# Designing a nanobody against ribosomal silencing factor RsfS

Target, RsfS from Clostridia: MESNQNLAEEIGRLIDSKKGDDIVILDLRGISSVADYFVIASGNSDRQVVAIADHVEDELAKHGIYSKYKDGMKTGRWVVIDYHDILVHIFHKEERDYYNLERLWNDAKKIVLTVDSKGSIHYN

Starting nanobody (numbered sequentially, not by an antibody scheme): QVQLVESGGGLVRTGGSLRLSCAASGSVSSDSLFKWYRQAPGLQREWIATIYNPEQRNYASSVEGRFTGSRENEETVYLYLNNLEPEDTAVYYCEVVLLRSGRYYWGQGTQVTVSS

Computed backbone of the complex, before any changes:
């Protein structure tokens, strides 16, 4: 339990380090069987979305953590990275508003990441 | 690949009701969600409902209270259209979204016509 939340938060920090925007973690435990957590973020361009996704995978691989599956890299409009109990959703900003996954799970505990200049995470 | 077929459209009078269905074939699981859209002539496609399970369903304000979505099983959803008005006339489309891949598929639509 704590380790999956810690991993989701680390993914959020990695996204932030590549200037990902609007980083949200949804705690879906007890609400949905899809995953324990969604990590949702935006990029301003398709190339930034791809760069964020690559960065997340590259850094986690250094710690022996590997995704099961990744899709959406060719277009950079919606990339999903499957870490089993954690699904990472990196959207181009236009696609994020269109799908609005956060609204569907409005009842989920929502952690909005703000990483300060020291790398510390601030929660809402 | 996933193929979707909508059905159940037709002609009804104002105040009438219809049940639309959307049947998927191919690799669809409980990790998917269904969305309903409609498109009236000359207008942009409008989102009207998202259906994942009985607890996770959302509706556009324009149809909330009149339309209800339900999911029969992993491959089939319904949209119940009640108290229909002429402005509900449109082609109704179903979309399935695979949450683990971000892939999505559309059906070809079913026509709903509401006469005064």
């Amino acid at each position: 339990m704590e380790s999956n939340q810690n991993l989701a938060e680390e993914i959020g920090r990695l996204i932030d380090s590549k200037k990902g925007d609007d980083i949200v973690i949804l705690d879906l435990r007890g609400i949905s069987s899809v995953a324990d957590y969604f990590v949702i973020a935006s990029g301003n361009s398709d190339r930034q979305v791809v760069a964020i996704a690559d960065h997340v995978e590259d850094e986690l691989a250094k710690h022996g953590i590997y995704s099961k599956y990744k899709d959406g890299m060719k277009t950079g409009r919606w990339v999903v990275i499957d870490y089993h109990d954690i699904l990472v959703h990196i959207f181009h900003k236009e696609e994020r508003d269109y799908y609005n996954l956060e609204r569907l799970w409005n009842d989920a505990k929502k952690i909005v990441l703000t990483v300060d200049s020291k790398g510390s995470i601030h929660y809402n | 690949q996933v193929q979707l077929v909508e059905s159940g459209g037709g002609l009804v009078r104002t105040g009438g009701s219809l049940r639309l269905s959307c049947a998927a074939s191919g690799s669809v699981s409980s990790d998917s969600l269904f969305k309903w859209y409609r498109q009236a002539p000359g207008l942009q496609r409008e989102w009207i409902a998202t259906i994942y399970n009985p607890e996770q369903r959302n509706y556009a304000s324009s149809v909330e209270g009149r339309f209800t979505g339900s999911r029969e099983n992993e491959e089939t959803v319904y949209l119940y259209l009640n108290n229909l008005e002429p402005e509900d006339t449109a082609v109704y489309y179903c979309e399935v979204v695979l949450l683990r891949s971000g892939r999505y598929y559309w059906g070809q639509g079913t026509q709903v016509t509401v006469s005064s």

Every structure here is predicted, and every verdict on binding is computed from those structures rather than measured.

## 1. Positions 100 and 102

Is a mutant with R to H at position 100 and G to V at position 102 predicted to strengthen or weaken binding?

Result: Predicted to weaken it, so the starting nanobody remains the reference, the best design so far and the parent of the next mutant. In the binder's CDR3 loop, R100 forms a salt bridge with target D82, hydrogen-bonds to the backbone of target V34 and rests against target L87. Binder G102 only grazes target W78 and V80. The shorter, mostly neutral histidine probably cannot replace arginine, but the mutant has no reliable pose and neither swap is isolated.

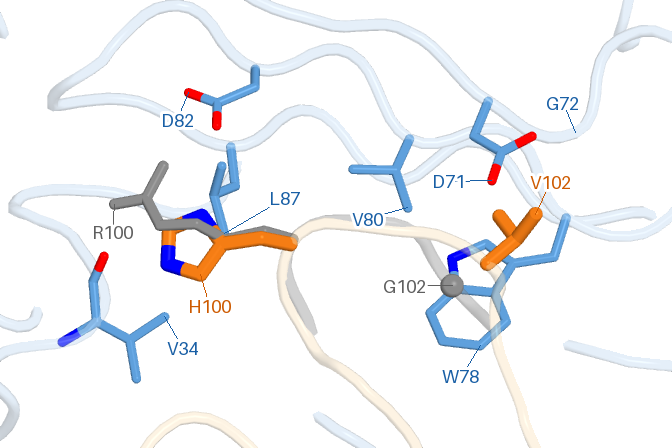
R to H at position 100 and G to V at position 102 near target V34, W78 and D82, with old side chains gray, new ones orange and target residues blue. These views use one predicted model apiece and draw its polar contacts as dashes; the text counts only contacts that most of the models share.

## 2. Positions 99 and 100

Would L to W at position 99, with R to E at position 100, be a gain or a loss for binding?

Result: A predicted loss. In CDR3, L99 lightly touches a largely hydrophobic target patch that includes V34, V80, L87 and L101. Tryptophan may crowd it, while glutamate would bring a negative charge toward target D82. Both ideas are inferences, since the mutant cannot be placed with confidence.

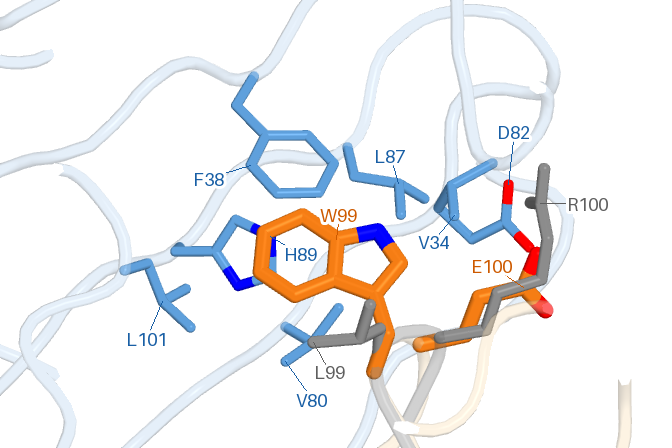
L to W at position 99 and R to E at position 100, laid onto the reference pose near target V34, D82 and L87.

## 3. Position 57

If R to L at position 57 were made, would the nanobody lose grip on the target?

Result: No, its predicted grip stays about the same, and the reference is kept. R57, in CDR2, only brushes target L104, which suggests that its charge adds little. Where the leucine would sit is uncertain.

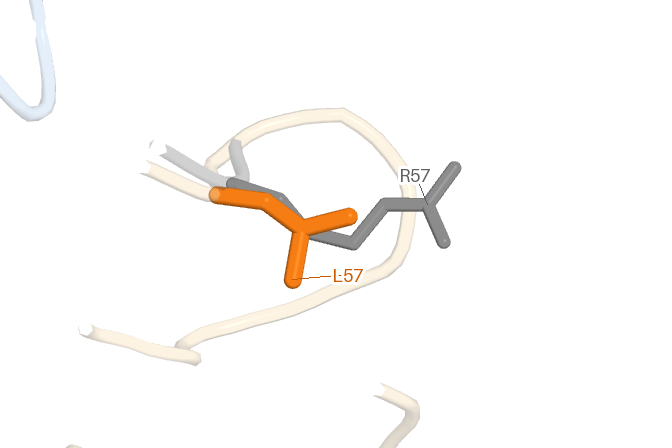
R to L at position 57, with no target residue near enough to draw.

## 4. Positions 50 and 56

Would T to L at position 50 and Q to S at position 56 hurt how this binder sticks?

Result: Yes, the pair is predicted to hurt. Both CDR2 residues lie against target L104, and Q56 also meets target W105. Serine may be too short to reach, or leucine too bulky to fit, but no dependable pose is available to tell.

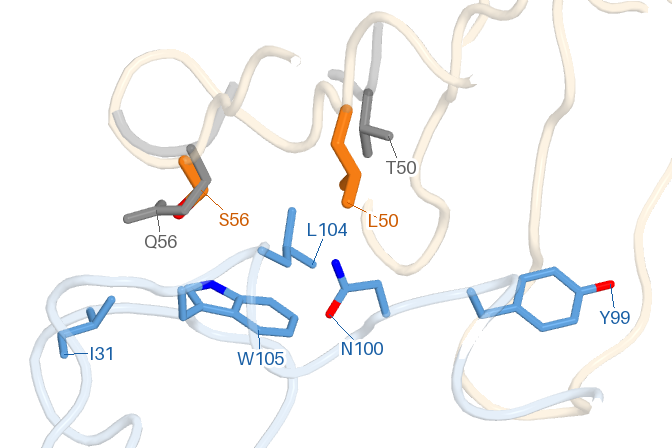
T to L at position 50 and Q to S at position 56, near target L104 and W105.

## 5. Positions 35, 58 and 102

Are K to R at position 35, N to S at position 58 and G to P at position 102 together predicted to strengthen or weaken binding?

Result: Predicted to strengthen it, and this mutant becomes the reference. In CDR1, R35 keeps lysine's hydrogen bond to the backbone of target Y98 and adds both a backbone bond and packing with target Y99. P102 settles against target D71, W78 and V80, and its ring may also stiffen CDR3. In CDR2, S58 retains contact with target R103 but gives up target L104.

Elsewhere, binder S101 gains a hydrogen bond to target D71, and binder D31 replaces Y52 against target V34. No single swap can take the credit.

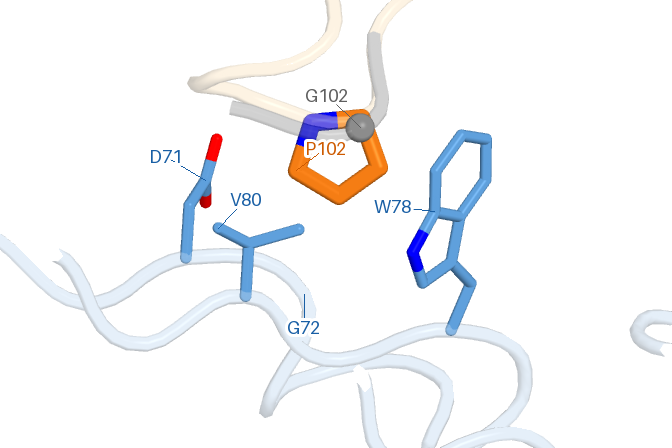
G to P at position 102, near target D71, W78 and V80.

## 6. Positions 53, 99 and 100

Would N to S at position 53, L to I at position 99 and R to D at position 100 be a gain or a loss?

Result: A large predicted loss. N53, in CDR2, only skims target I31, and L99 sits loosely in the hydrophobic patch. Replacing R100's salt bridge with a like charge near target D82 is a plausible cause, though the swaps come together and the pose is unresolved.

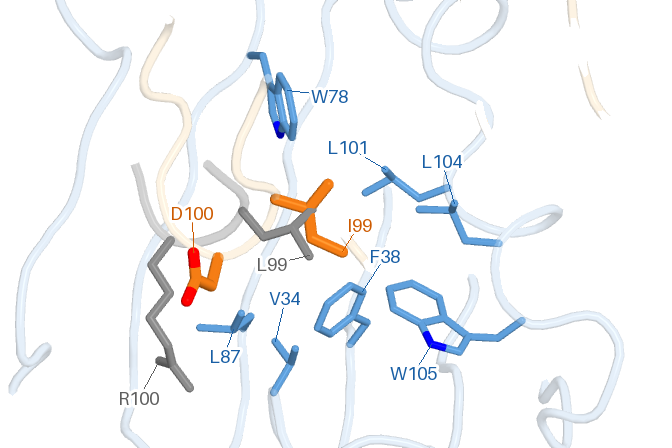
L to I at position 99 and R to D at position 100, near target V34, L87 and L101.

## 7. Positions 57 and 101

With R to Q at position 57 and S to A at position 101, would the nanobody lose grip?

Result: No, its grip is predicted to tighten, and both swaps join the reference. Q57 brushes target L104 just as arginine does. In CDR3, A101 trades serine's hydrogen bond to target D71 for simple packing against it. These contacts do not explain the gain.

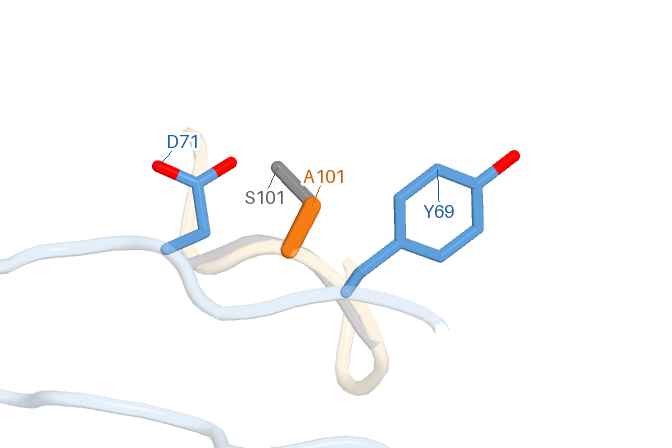
S to A at position 101, beside target Y69 and D71.

## 8. Position 104

Would Y to P at position 104 hurt how this binder sticks?

Result: No, it is actually predicted to help, and it is carried forward. Binder Y104, in CDR3, lies against target W78 and Y99, whereas proline only grazes Y99. Contact shrinks, so the benefit may come from proline restricting the loop's shape.

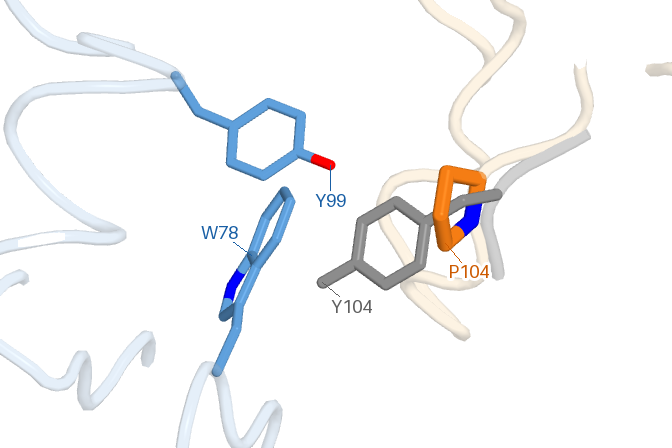
Y to P at position 104, near target W78 and Y99.

## 9. Positions 52, 100 and 104

Is a mutant with Y to H at position 52, R to W at position 100 and P to F at position 104 predicted to strengthen or weaken binding?

Result: Predicted to weaken it greatly. In CDR2, H52 stays against target W105 but lacks tyrosine's hydrogen bond to target S32. W100 loses all of arginine's contacts and merely skims target Y69 and V80. Binder F104 gains packing with target W78 and Y99, as does binder L99 with target V34. The lost polar bonds and the lost proline may both contribute.

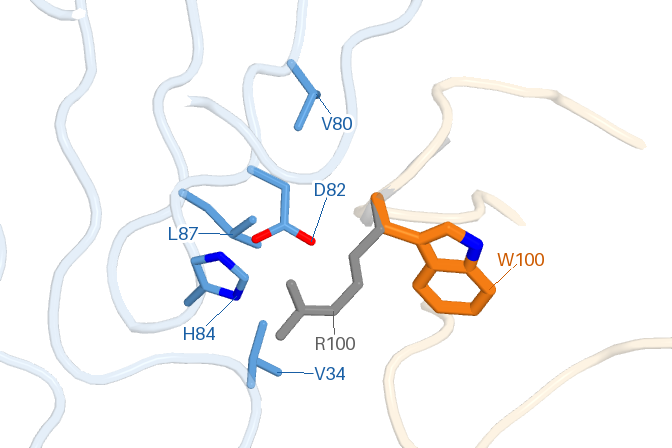
R to W at position 100, near target V34, D82 and L87.

## 10. Positions 56 and 102

Would Q to K at position 56, with P to V at position 102, be a gain or a loss?

Result: A predicted loss. K56 keeps the contacts with target L104 and W105 and adds a salt bridge to target D107. V102 still meets target W78 and V80 but leaves D71. Losing proline may outweigh the new charge pair, although lysine is not tested alone.

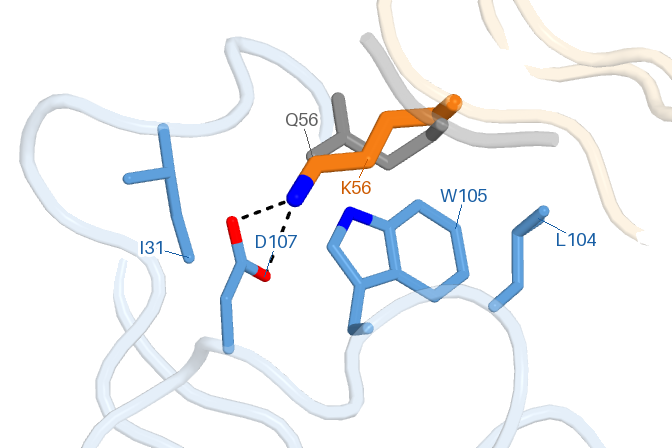
Q to K at position 56, near target L104, W105 and D107.

## 11. Position 102

If P to F at position 102 were made, would the nanobody lose grip?

Result: Yes, its predicted grip loosens sharply. Phenylalanine keeps contact with target W78 and reaches target Y99, but leaves D71 and V80. The aromatic ring seems too large for proline's niche, and the backbone loses proline's constraint.

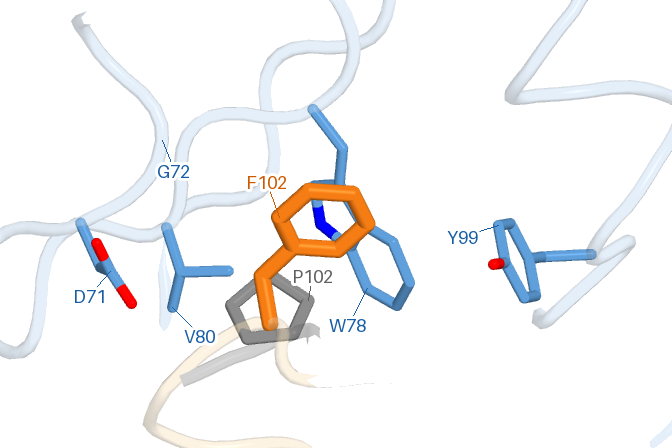
P to F at position 102, near target D71, W78, V80 and Y99.

## 12. Positions 31 and 99

Would D to E at position 31 and L to Y at position 99 hurt how this binder sticks?

Result: Yes, they are predicted to hurt badly. D31, in CDR1, rests against target V34, which also borders the hydrophobic patch around binder L99. Tyrosine's bulk and hydroxyl may suit that patch poorly, but the mutant has no trustworthy pose and the longer glutamate could also matter.

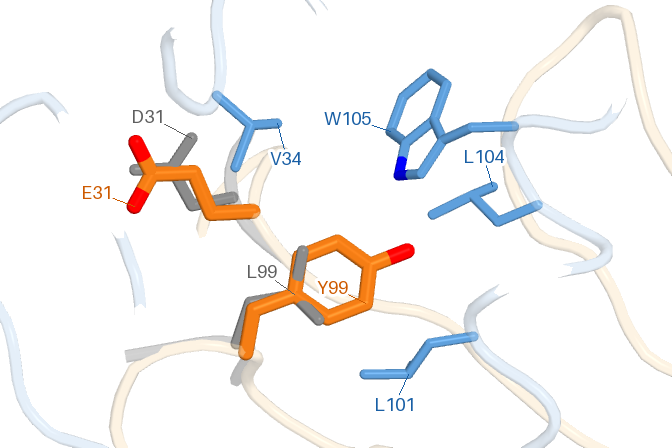
D to E at position 31 and L to Y at position 99, near target V34, L101 and W105.

## 13. Positions 33 and 50

Are L to H at position 33 and T to V at position 50 predicted to strengthen or weaken binding?

Result: Predicted to weaken it greatly. Both positions, in CDR1 and CDR2 respectively, touch target L104 before and after, but binder Y59 loses its backbone hydrogen bond to target R103. Polar histidine may be a poor partner for leucine, though the contacts only partly explain so large a drop.

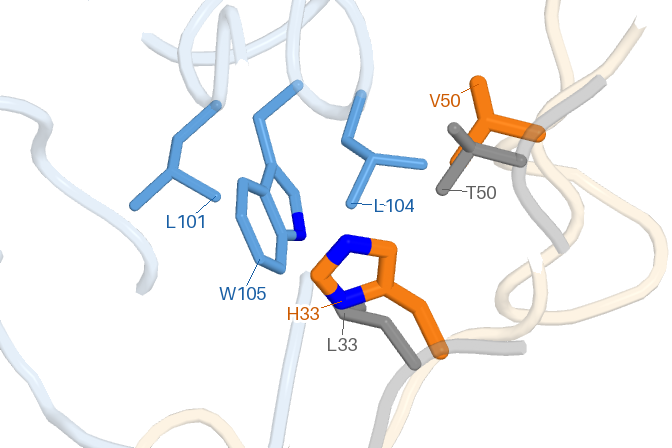
L to H at position 33 and T to V at position 50, near target L101, L104 and W105.

## 14. Positions 53 and 55

Would N to D at position 53, with E to R at position 55, be a gain or a loss?

Result: A predicted gain, and both CDR2 swaps enter the reference. Neither original residue has lasting contact with the target, nor does D53. R55, however, hydrogen-bonds to the backbone of target G30 and lies along target I31, while binder P102 slips off target D71. Arginine's reach plausibly extends the interface, though its effect is not isolated.

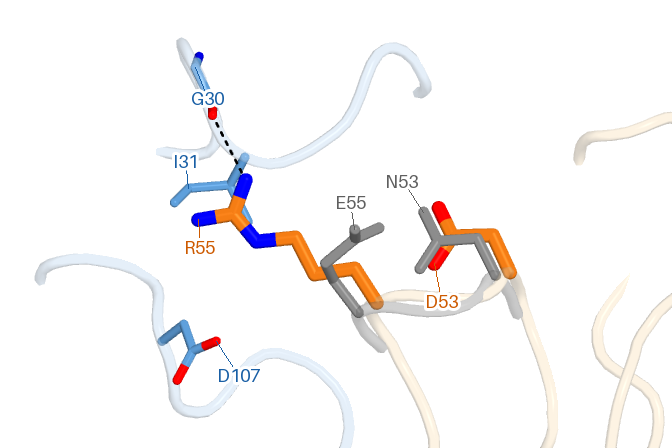
N to D at position 53 and E to R at position 55, near target G30, I31 and D107.

## 15. Position 98

With L to N at position 98, would the nanobody lose grip?

Result: No, its grip is predicted to tighten, making this the reference. Neither side chain touches the target steadily, so the effect is probably indirect, through CDR3's shape. Binder L99, R100 and P102 gain packing with target W105, D82 and D71 respectively, while binder D31 leaves target V34.

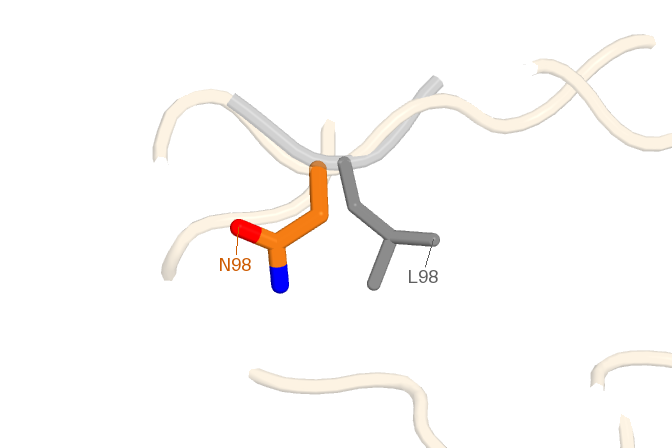
L to N at position 98, with no target residue near enough to draw.

## 16. Position 102

Would P to W at position 102 hurt how this binder sticks?

Result: Yes, it is predicted to hurt severely. Tryptophan meets target T75 and W78 but abandons D71 and V80. Binder L99 and A101 gain contact with target V34 and Y69 respectively, yet R55 loses target G30, I31 and a salt bridge with D107. That distant change suggests the bulky ring shifts how the whole nanobody sits.

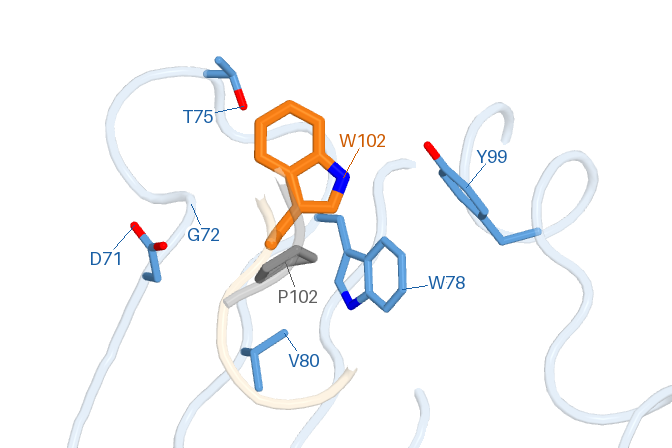
P to W at position 102, near target D71, T75, W78 and V80.

## 17. Position 101

Is A to V at position 101 predicted to strengthen or weaken binding?

Result: Neither; predicted binding stays about the same, and the reference keeps alanine. Valine leans on target Y69 instead of D71, apparently an even trade.

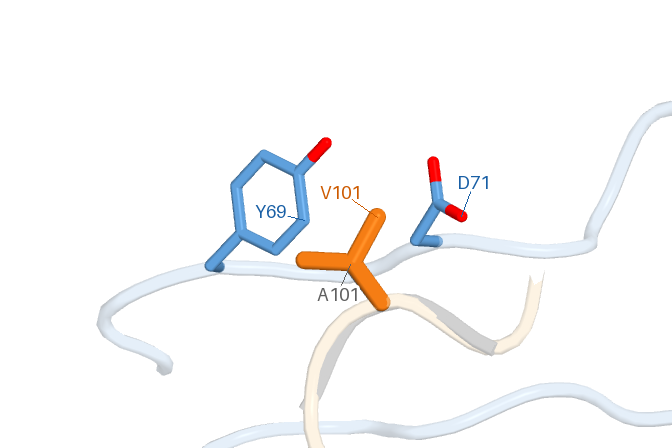
A to V at position 101, beside target Y69 and D71.

## What RsfS wants from a binder

Mutant 15 is the best overall, predicted to bind far better than the starting nanobody: QVQLVESGGGLVRTGGSLRLSCAASGSVSSDSLFRWYRQAPGLQREWIATIYDPRQQSYASSVEGRFTGSRENEETVYLYLNNLEPEDTAVYYCEVVNLRAPRPYWGQGTQVTVSS

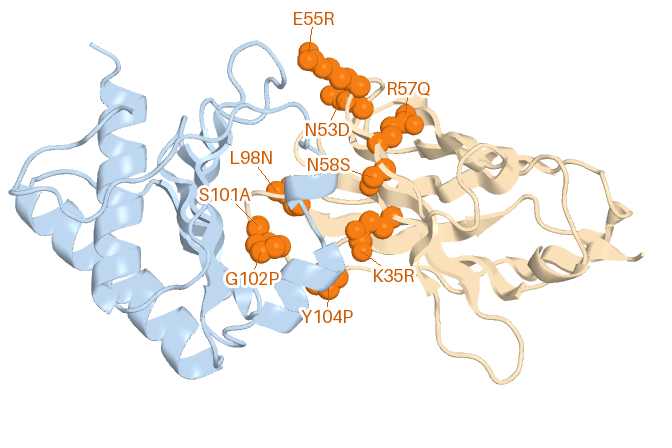
The final complex, with the target pale blue, the binder pale orange and side chains that differ from the start as orange spheres.

In CDR3, the predictions favor a long, positive arginine at 100, which pairs with target D82 and bonds to the backbone of target V34 and H84. They favor leucine at 99, against target W78, L101 and W105, and a compact proline at 102, against target D71, W78 and V80. Alanine or valine suits 101, and binder R103 supplies a salt bridge to target D71. Asparagine at 98 and proline at 104 each help with little or no direct contact.

Around that loop, the favored design holds target Y98 and Y99 through hydrogen bonds from R35, Y37 and E95. Binder T50, Y52 and Q56 cover target L104 and W105, while W47, S58 and Y59 meet target R103. A long, positive side chain at 55 reaches target G30, I31 and D107.

The predictions argue most directly against large aromatic residues at 102. They also disfavor every mutant that replaces binder R100, L99, T50 or Q56, although those swaps always come with others. An added salt bridge or more aromatic contact does not by itself ensure better predicted binding.